The starting design was an 89-residue minibinder that laid a four-stranded sheet across a largely helical surface of a beta-lactamase from Alphaproteobacteria.

Target sequence: MAYRRLTITAVWVLACVGPGQPGWAYAASADIQEADEAEADPSDPAPITLEDMQQGCDDGVAIDCLTLGHMYRDGNGVAQDAASAIAMYRTACDISKSDDEFGSYACHFAAAAYESGEGLPQDLTRALQLYEKSCKAGNDDSCSQARVVRLAISKS

Starting binder sequence: QESPYYRELLRIKSERDGNSIELVLLRSKRGIYHVILSLNGDMFYFKSNDLEELAEQVKEKLREFAEEFGAEELVKEVIKRLDEAVKKQ

The predicted pose of the binder on its target:
């Protein structure tokens, strides 16, 4: 219930002097990175790294492929690359079992990219196949979108 | 739903006055938190290794949705449930 204490205070405490400081004063405080690395709290989660996600994806762990795809989408640890993000979503979709609800989200994101043609040429047939796979795995949004895309294909 | 790769922490599926929200919060075996958020059928994805940071990102999106679609009561209920789930961790 009381998350606001941590969110407000922790995020903006980095200013050296009160709230009148410009944003570059915060950047100067970043030079104290050594203090942040001095003690690892065992309860702190490990950093999300490209190498770990790539390894998990190569090992067939679909959620690691999905995470890697979002790293590419957001430019987090790699240069932002929509085509690579979609390739990772498709990989996550391909290695997921048909009854894996979480893998269904990856199939949905890949389908949406093929439907829109953003980051790759539009392919409604491929989008439909991916939406249907996601739907069978329990994603109701994909079931609805498959019906829309199927209708669009039949009218073309 | 139980998987060798992740654990579901929260699932919300709520509708009110023509608006719908589905929220799924997961924690992977690597300790990464994931949220799949569906707002009137539009899907959004969030991840963080810090659950409180993740929850704040999701709430920001939920507040934008409430303002855009007049879904304040629905969003208030979802935020309450999200806060309760975060507190349990």
């Amino acid at each position: 219930m009381a998350y606001r204490r941590l969110t407000i205070t922790a995020v903006w405490v980095l200013a050296c002097v009160g709230p009148g400081q410009p944003g570059w004063a915060y950047a100067a405080s970043a030079d104290i990175q050594e203090a942040d690395e001095a003690e690892a709290d065992p309860s702190d989660p490990a950093p999300i790294t490209l190498e770990d996600m790539q390894q998990g994806c190569d090992d067939g762990v679909a959620i690691d492929c999905l995470t890697l795809g979002h790293m590419y989408r957001d430019g987090n640890g790699v240069a932002q690359d929509a085509a690579s993000a979609i390739a990772m979503y498709r990989t996550a979709c391909d290695i997921s079992k048909s009854d894996d609800e979480f893998g269904s989200y990856a199939c949905h994101f890949a389908a949406a990219a093929y439907e829109s043609g953003e980051g790759l040429p539009q392919d409604l047939t491929r989008a439909l196949q991916l939406y249907e796979k996601s739907c069978k795995a329990g994603n109701d949004d994909s079931c609805s979108q498959a019906r829309v895309v199927r209708l669009a294909i039949s009218k073309s | 739903q139980e998987s060798p790769y992740y654990r579901e922490l929260l699932r919300i599926k709520s509708e009110r006055d023509g608006n719908s929200i589905e929220l799924v919060l997961l924690r992977s075996k690597r300790g990464i938190y994931h949220v799949i958020l569906s707002l009137n059928g539009d899907m959004f994805y969030f991840k963080s290794n810090d659950l409180e940071e993740l929850a704040e990102q999701v709430k920001e999106k939920l507040r934008e949705f409430a303002e855009e679609f007049g879904a304040e009561e629905l969003v208030k209920e979802v935020i309450k449930r999200l806060d309760e789930a975060v507190k349990k961790q």

Structures and outcomes alike were computational: a prediction, not an assay, decided how each design fared.

The binder's Y6, L26 and H34 gathered around target F102, while M43, Y45 and K47 on its fourth strand covered a surface including target L66, H70, Y105 and F109. Binder R11, K13 and R30 formed salt bridges with target E101, D140 and D64, respectively. Each design was made from, and compared with, the best one so far, called the parent sequence.

## Design 1: position 32

Judged against the parent sequence, I to V at position 32 diminished predicted binding. On the third strand, I32 had rested against target I48 and M53. Valine is a carbon shorter and may have filled that hydrophobic spot less well, but its placement was too uncertain to tell. Isoleucine stayed.

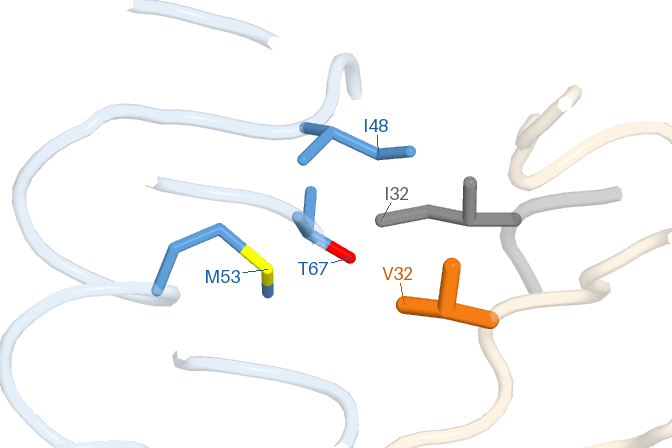
I to V at position 32, with the old side chain gray, the new one orange, and target I48, M53 and T67 blue. These views use one predicted model apiece and draw its polar contacts as dashes; the text goes by what most predictions agree on, which may be fewer bonds.

## Design 2: positions 24 and 47

V to F at position 24 and K to Y at position 47 were predicted to leave the binder holding the target much more tightly. Y47 kept the lysine's contacts with target T67 and H70, reached I48 and M71, and hydrogen-bonded to N76. On the second strand, F24 settled against target Y105, which valine had only grazed. Both rings plausibly buried more surface, though neither was tested alone. Both were carried forward.

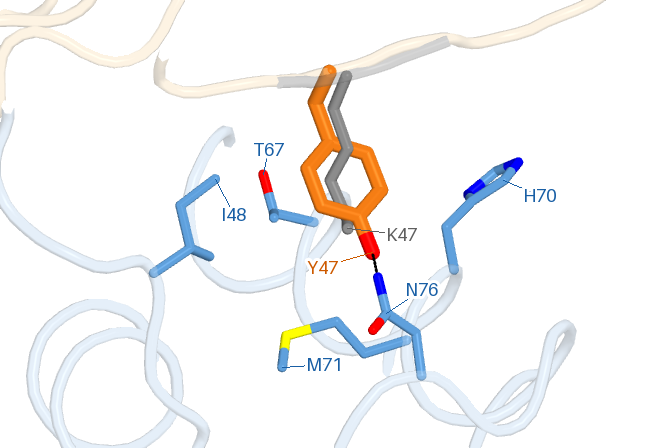
K to Y at position 47, beside target I48, T67, H70, M71 and N76.

## Design 3: positions 41 and 45

For G to S at position 41 with Y to E at position 45, the computed consequence was a large loss in binding. Loop position 41 only brushed target D141 either way. Y45 had lain against target L66, T67, H70 and F109; glutamate hydrogen-bonded to H70 but lost L66 and T67, and the binder shifted. A charge in this partly hydrophobic patch was the likelier cause. Neither substitution was kept.

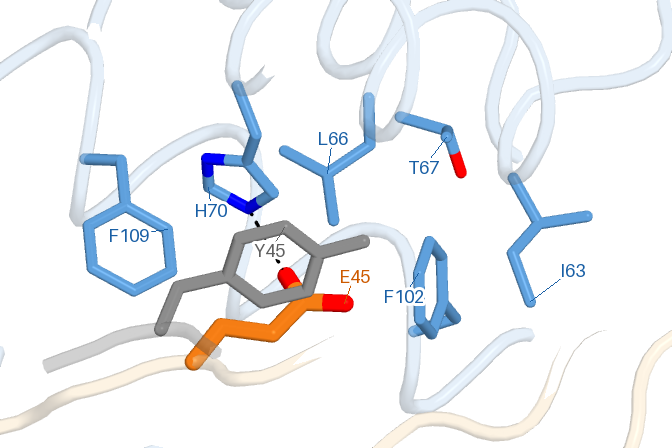
Y to E at position 45, among target L66, T67, H70 and F109.

## Design 4: positions 22, 43 and 49

The binder with E to K at position 22, M to I at position 43 and N to P at position 49 was expected to bind more avidly than the parent sequence. On the second strand, K22 turned a like-charge pairing with target D141 into a salt bridge. I43 kept methionine's partners, while loop residue P49 stayed against target P45 and I48 but gave up a hydrogen bond to the A46 backbone. The charge reversal offered a plausible explanation, although it was not isolated and the binder also moved. All three were carried forward.

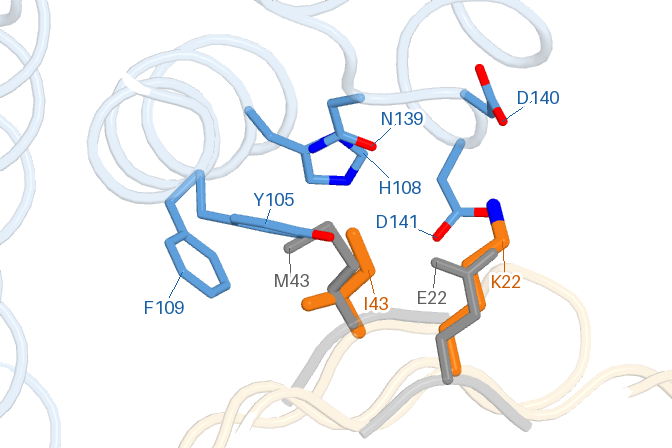
M to I at position 43 and E to K at position 22, near target Y105, H108, F109 and D141.

## Design 5: positions 6 and 11

Y to E at position 6 with R to E at position 11 left the modelled binder about as able to bind as before. These first-strand substitutions removed contacts with target I63, D100 and F102 and replaced a salt bridge to E101 with a like-charge pairing. The binder shifted, and its Y5 took over the former partners of Y6, perhaps compensating. The parent sequence was retained.

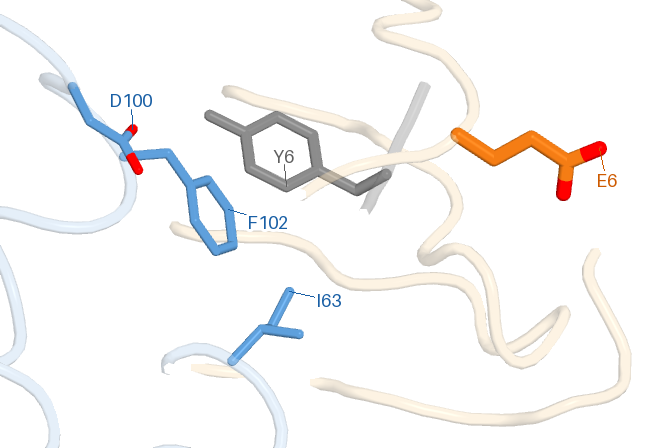
Y to E at position 6, with target I63, D100 and F102.

## Design 6: positions 43 and 48

Relative to the parent sequence, I to Y at position 43 and S to N at position 48 reduced predicted binding. Y43 kept isoleucine's contacts and added hydrogen bonds to target N139 and D141, while binder N48 lost serine's glancing contact with target I48. The binder moved, and its K13 lost a salt bridge to target E101. These mixed changes did not clearly explain the result, and the pair was dropped.

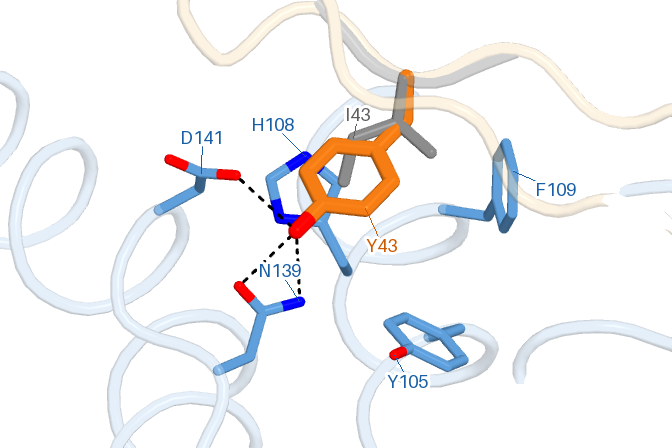
I to Y at position 43, with the old binder overlaid on the new pose, near target Y105, N139 and D141.

## Design 7: positions 26, 30 and 57

L to A at position 26, R to G at position 30 and Q to E at position 57 were predicted to leave binding about as tight. A26 still touched target F102, and helix position 57 remained off the interface. Glycine gave up all of the loop arginine's contacts with target D52, M53 and D64, suggesting that these were dispensable or offset as the binder shifted and its Y45 regained target T67 and F109. None was kept.

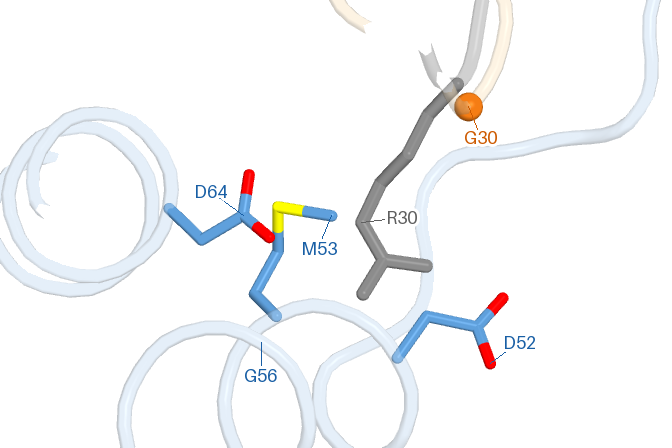
R to G at position 30, beside target D52, M53 and D64.

## Design 8: position 26

For L to Y at position 26, the computed consequence was a gain in binding. From the second strand, leucine had touched only target F102. Tyrosine lay against E101, F102 and Y105 and hydrogen-bonded to E101 and Y105. A ring tipped with a hydroxyl appeared to suit this mixed aromatic and acidic surface, and the substitution joined the parent sequence.

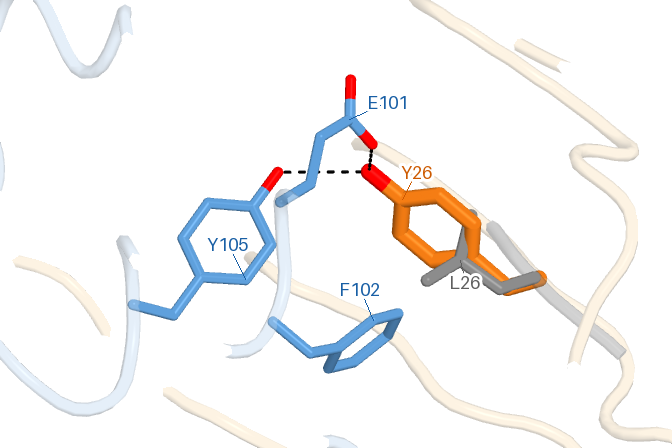
L to Y at position 26, with target E101, F102 and Y105.

## Design 9: position 34

The binder with H to F at position 34 was expected to bind less avidly than the parent sequence. On the third strand, histidine had contacted target I63 and F102; phenylalanine kept only I63. Binder Y6 and Y26 also lost hydrogen bonds to the target's E101 backbone and Y105, respectively, so the larger, nonpolar ring may have unsettled its neighbours. Histidine stayed.

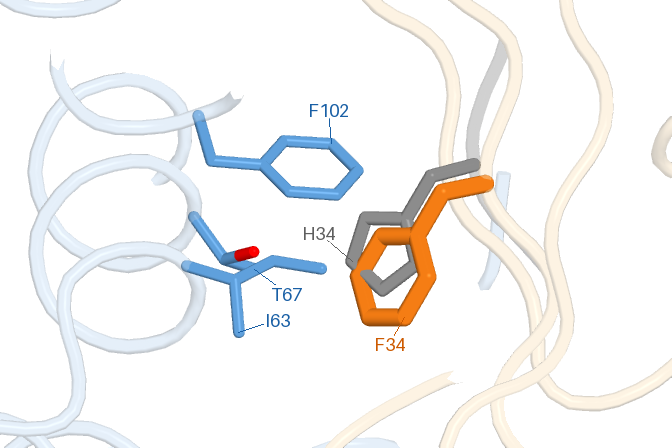
H to F at position 34, near target I63, T67 and F102.

## Design 10: position 36

I to V at position 36 left the modelled binder about equally able to bind. Either side chain reached target Y105 from the third strand, suggesting that isoleucine's extra carbon added little. The parent sequence was retained.

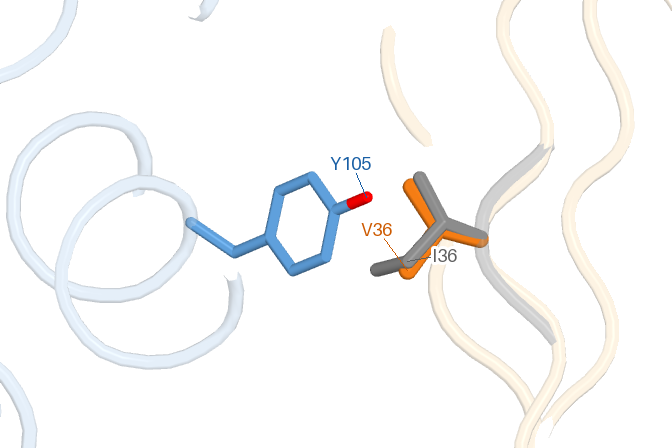
I to V at position 36, with the old binder overlaid on the new pose, beside target Y105.

## Design 11: positions 45 and 50

Compared with the parent sequence, Y to L at position 45 and D to R at position 50 conferred no clear change in predicted binding. Leucine kept target L66, H70 and F109 but lost F102 and the hydrogen bond to T67. Hydrophobic packing may therefore have been tyrosine's main job, although a new salt bridge from loop residue R50 to target D44 could have masked a cost. Neither was kept.

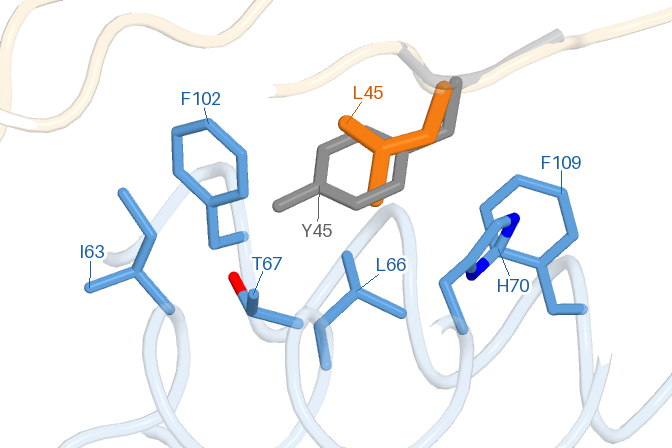
Y to L at position 45, among target L66, T67, H70, F102 and F109.

## Design 12: positions 11, 26 and 36

R to S at position 11, Y to R at position 26 and I to V at position 36 were predicted to leave the binder holding less tightly. S11 lost the salt bridge to target E101. R26 paired with target D100 but forfeited tyrosine's hydrogen bonds, and the shifted binder's Y6 came away from target I63 and F102. Since V36 and another replacement of R11 had been tolerated, position 26 was the leading suspect. All three were dropped.

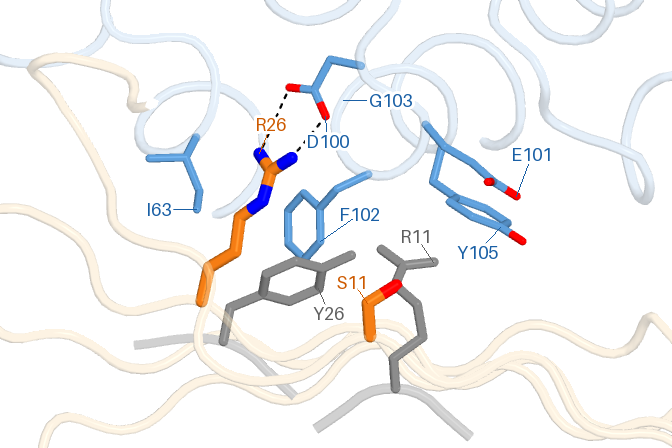
Y to R at position 26 and R to S at position 11, near target D100, E101, F102 and Y105.

## Design 13: positions 5, 22 and 24

For Y to F at position 5, K to Y at position 22 and F to I at position 24, the computed consequence was a large loss in binding. Loop residue F5 still met target V61, and I24 rested on target Y105, but Y22 could not replace the salt bridge to target D141. Binder Y6, Y26 and Y45 also lost hydrogen bonds. The missing charge probably contributed, though the effects could not be separated. The parent sequence stood.

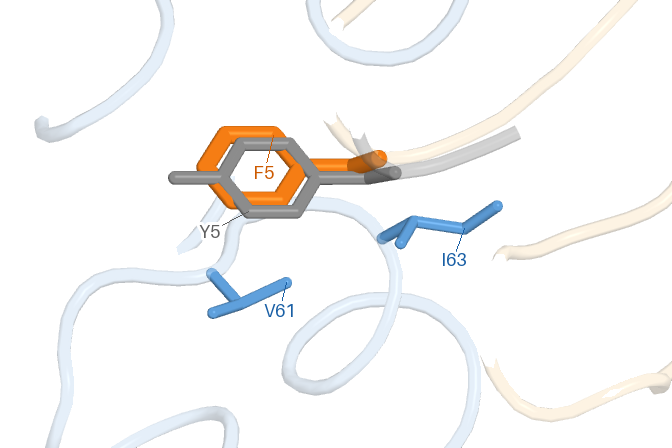
Y to F at position 5, beside target V61 and I63.

## Design 14: positions 28, 44 and 45

The binder with S to H at position 28, F to W at position 44 and Y to Q at position 45 was expected to bind far less avidly. On the second strand, H28 gained contacts with target I63 and D64, while W44 found no lasting partner. Q45 hydrogen-bonded to target H70 but let go of L66, T67, F102 and F109. The resemblance to the earlier glutamate pointed to lost hydrophobic packing, without proving it. None was kept.

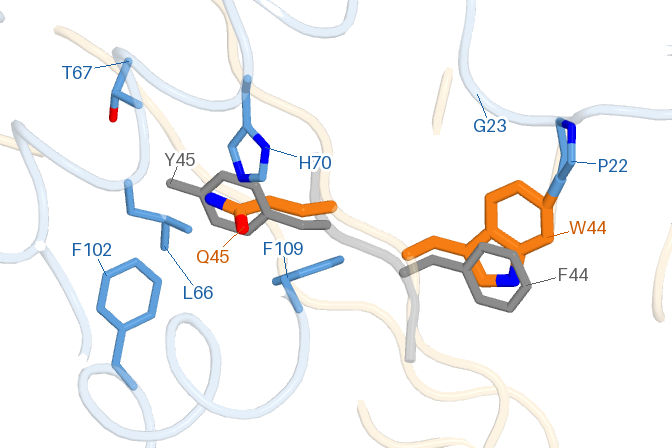
Y to Q at position 45 and F to W at position 44, near target L66, H70, F102 and F109.

## Design 15: positions 34 and 48

H to F at position 34 with S to D at position 48 left the modelled binder less able to bind. F34 touched target I63 and T67 but again lost F102, and the same hydrogen bonds from binder Y6 and Y26 disappeared. D48, like serine, only skimmed target I48, so phenylalanine seemed sufficient to explain the result. The pair was dropped.

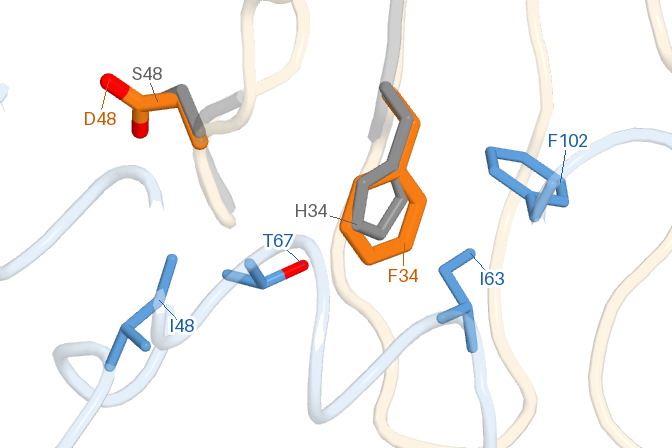
H to F at position 34 and S to D at position 48, with target I48, I63, T67 and F102.

## The final design

Design 8 was the best overall, with a confidently modelled interface and far better predicted binding than the start. Its new residues were K22, F24, Y26, I43, Y47 and P49.

Final binder sequence: QESPYYRELLRIKSERDGNSIKLFLYRSKRGIYHVILSLNGDIFYFYSPDLEELAEQVKEKLREFAEEFGAEELVKEVIKRLDEAVKKQ

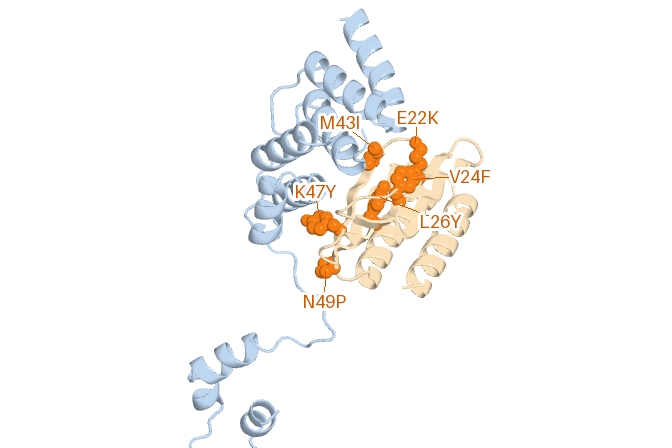
The final complex, with the target pale blue, the binder pale orange and side chains that differ from the start as orange spheres.

The predictions favored a sheet combining hydrophobic packing with well-placed polar groups. The clearest case was tyrosine at binder position 26, against target E101, F102 and Y105. Grouped substitutions also supported tyrosine at 47, reaching target M71 and N76; a sizeable hydrophobic side chain, tyrosine or leucine, at 45 over target L66; and lysine at 22, opposite target D141.

Binder positions 32 and 34 did better with isoleucine and histidine than with valine and phenylalanine, respectively. Position 36 accepted valine, and 6, 11 and 30 tolerated change in particular combinations. With less certainty, because other substitutions came along, the predictions argued against glutamate or glutamine at 45, arginine at 26, and tyrosine at 22 or 43.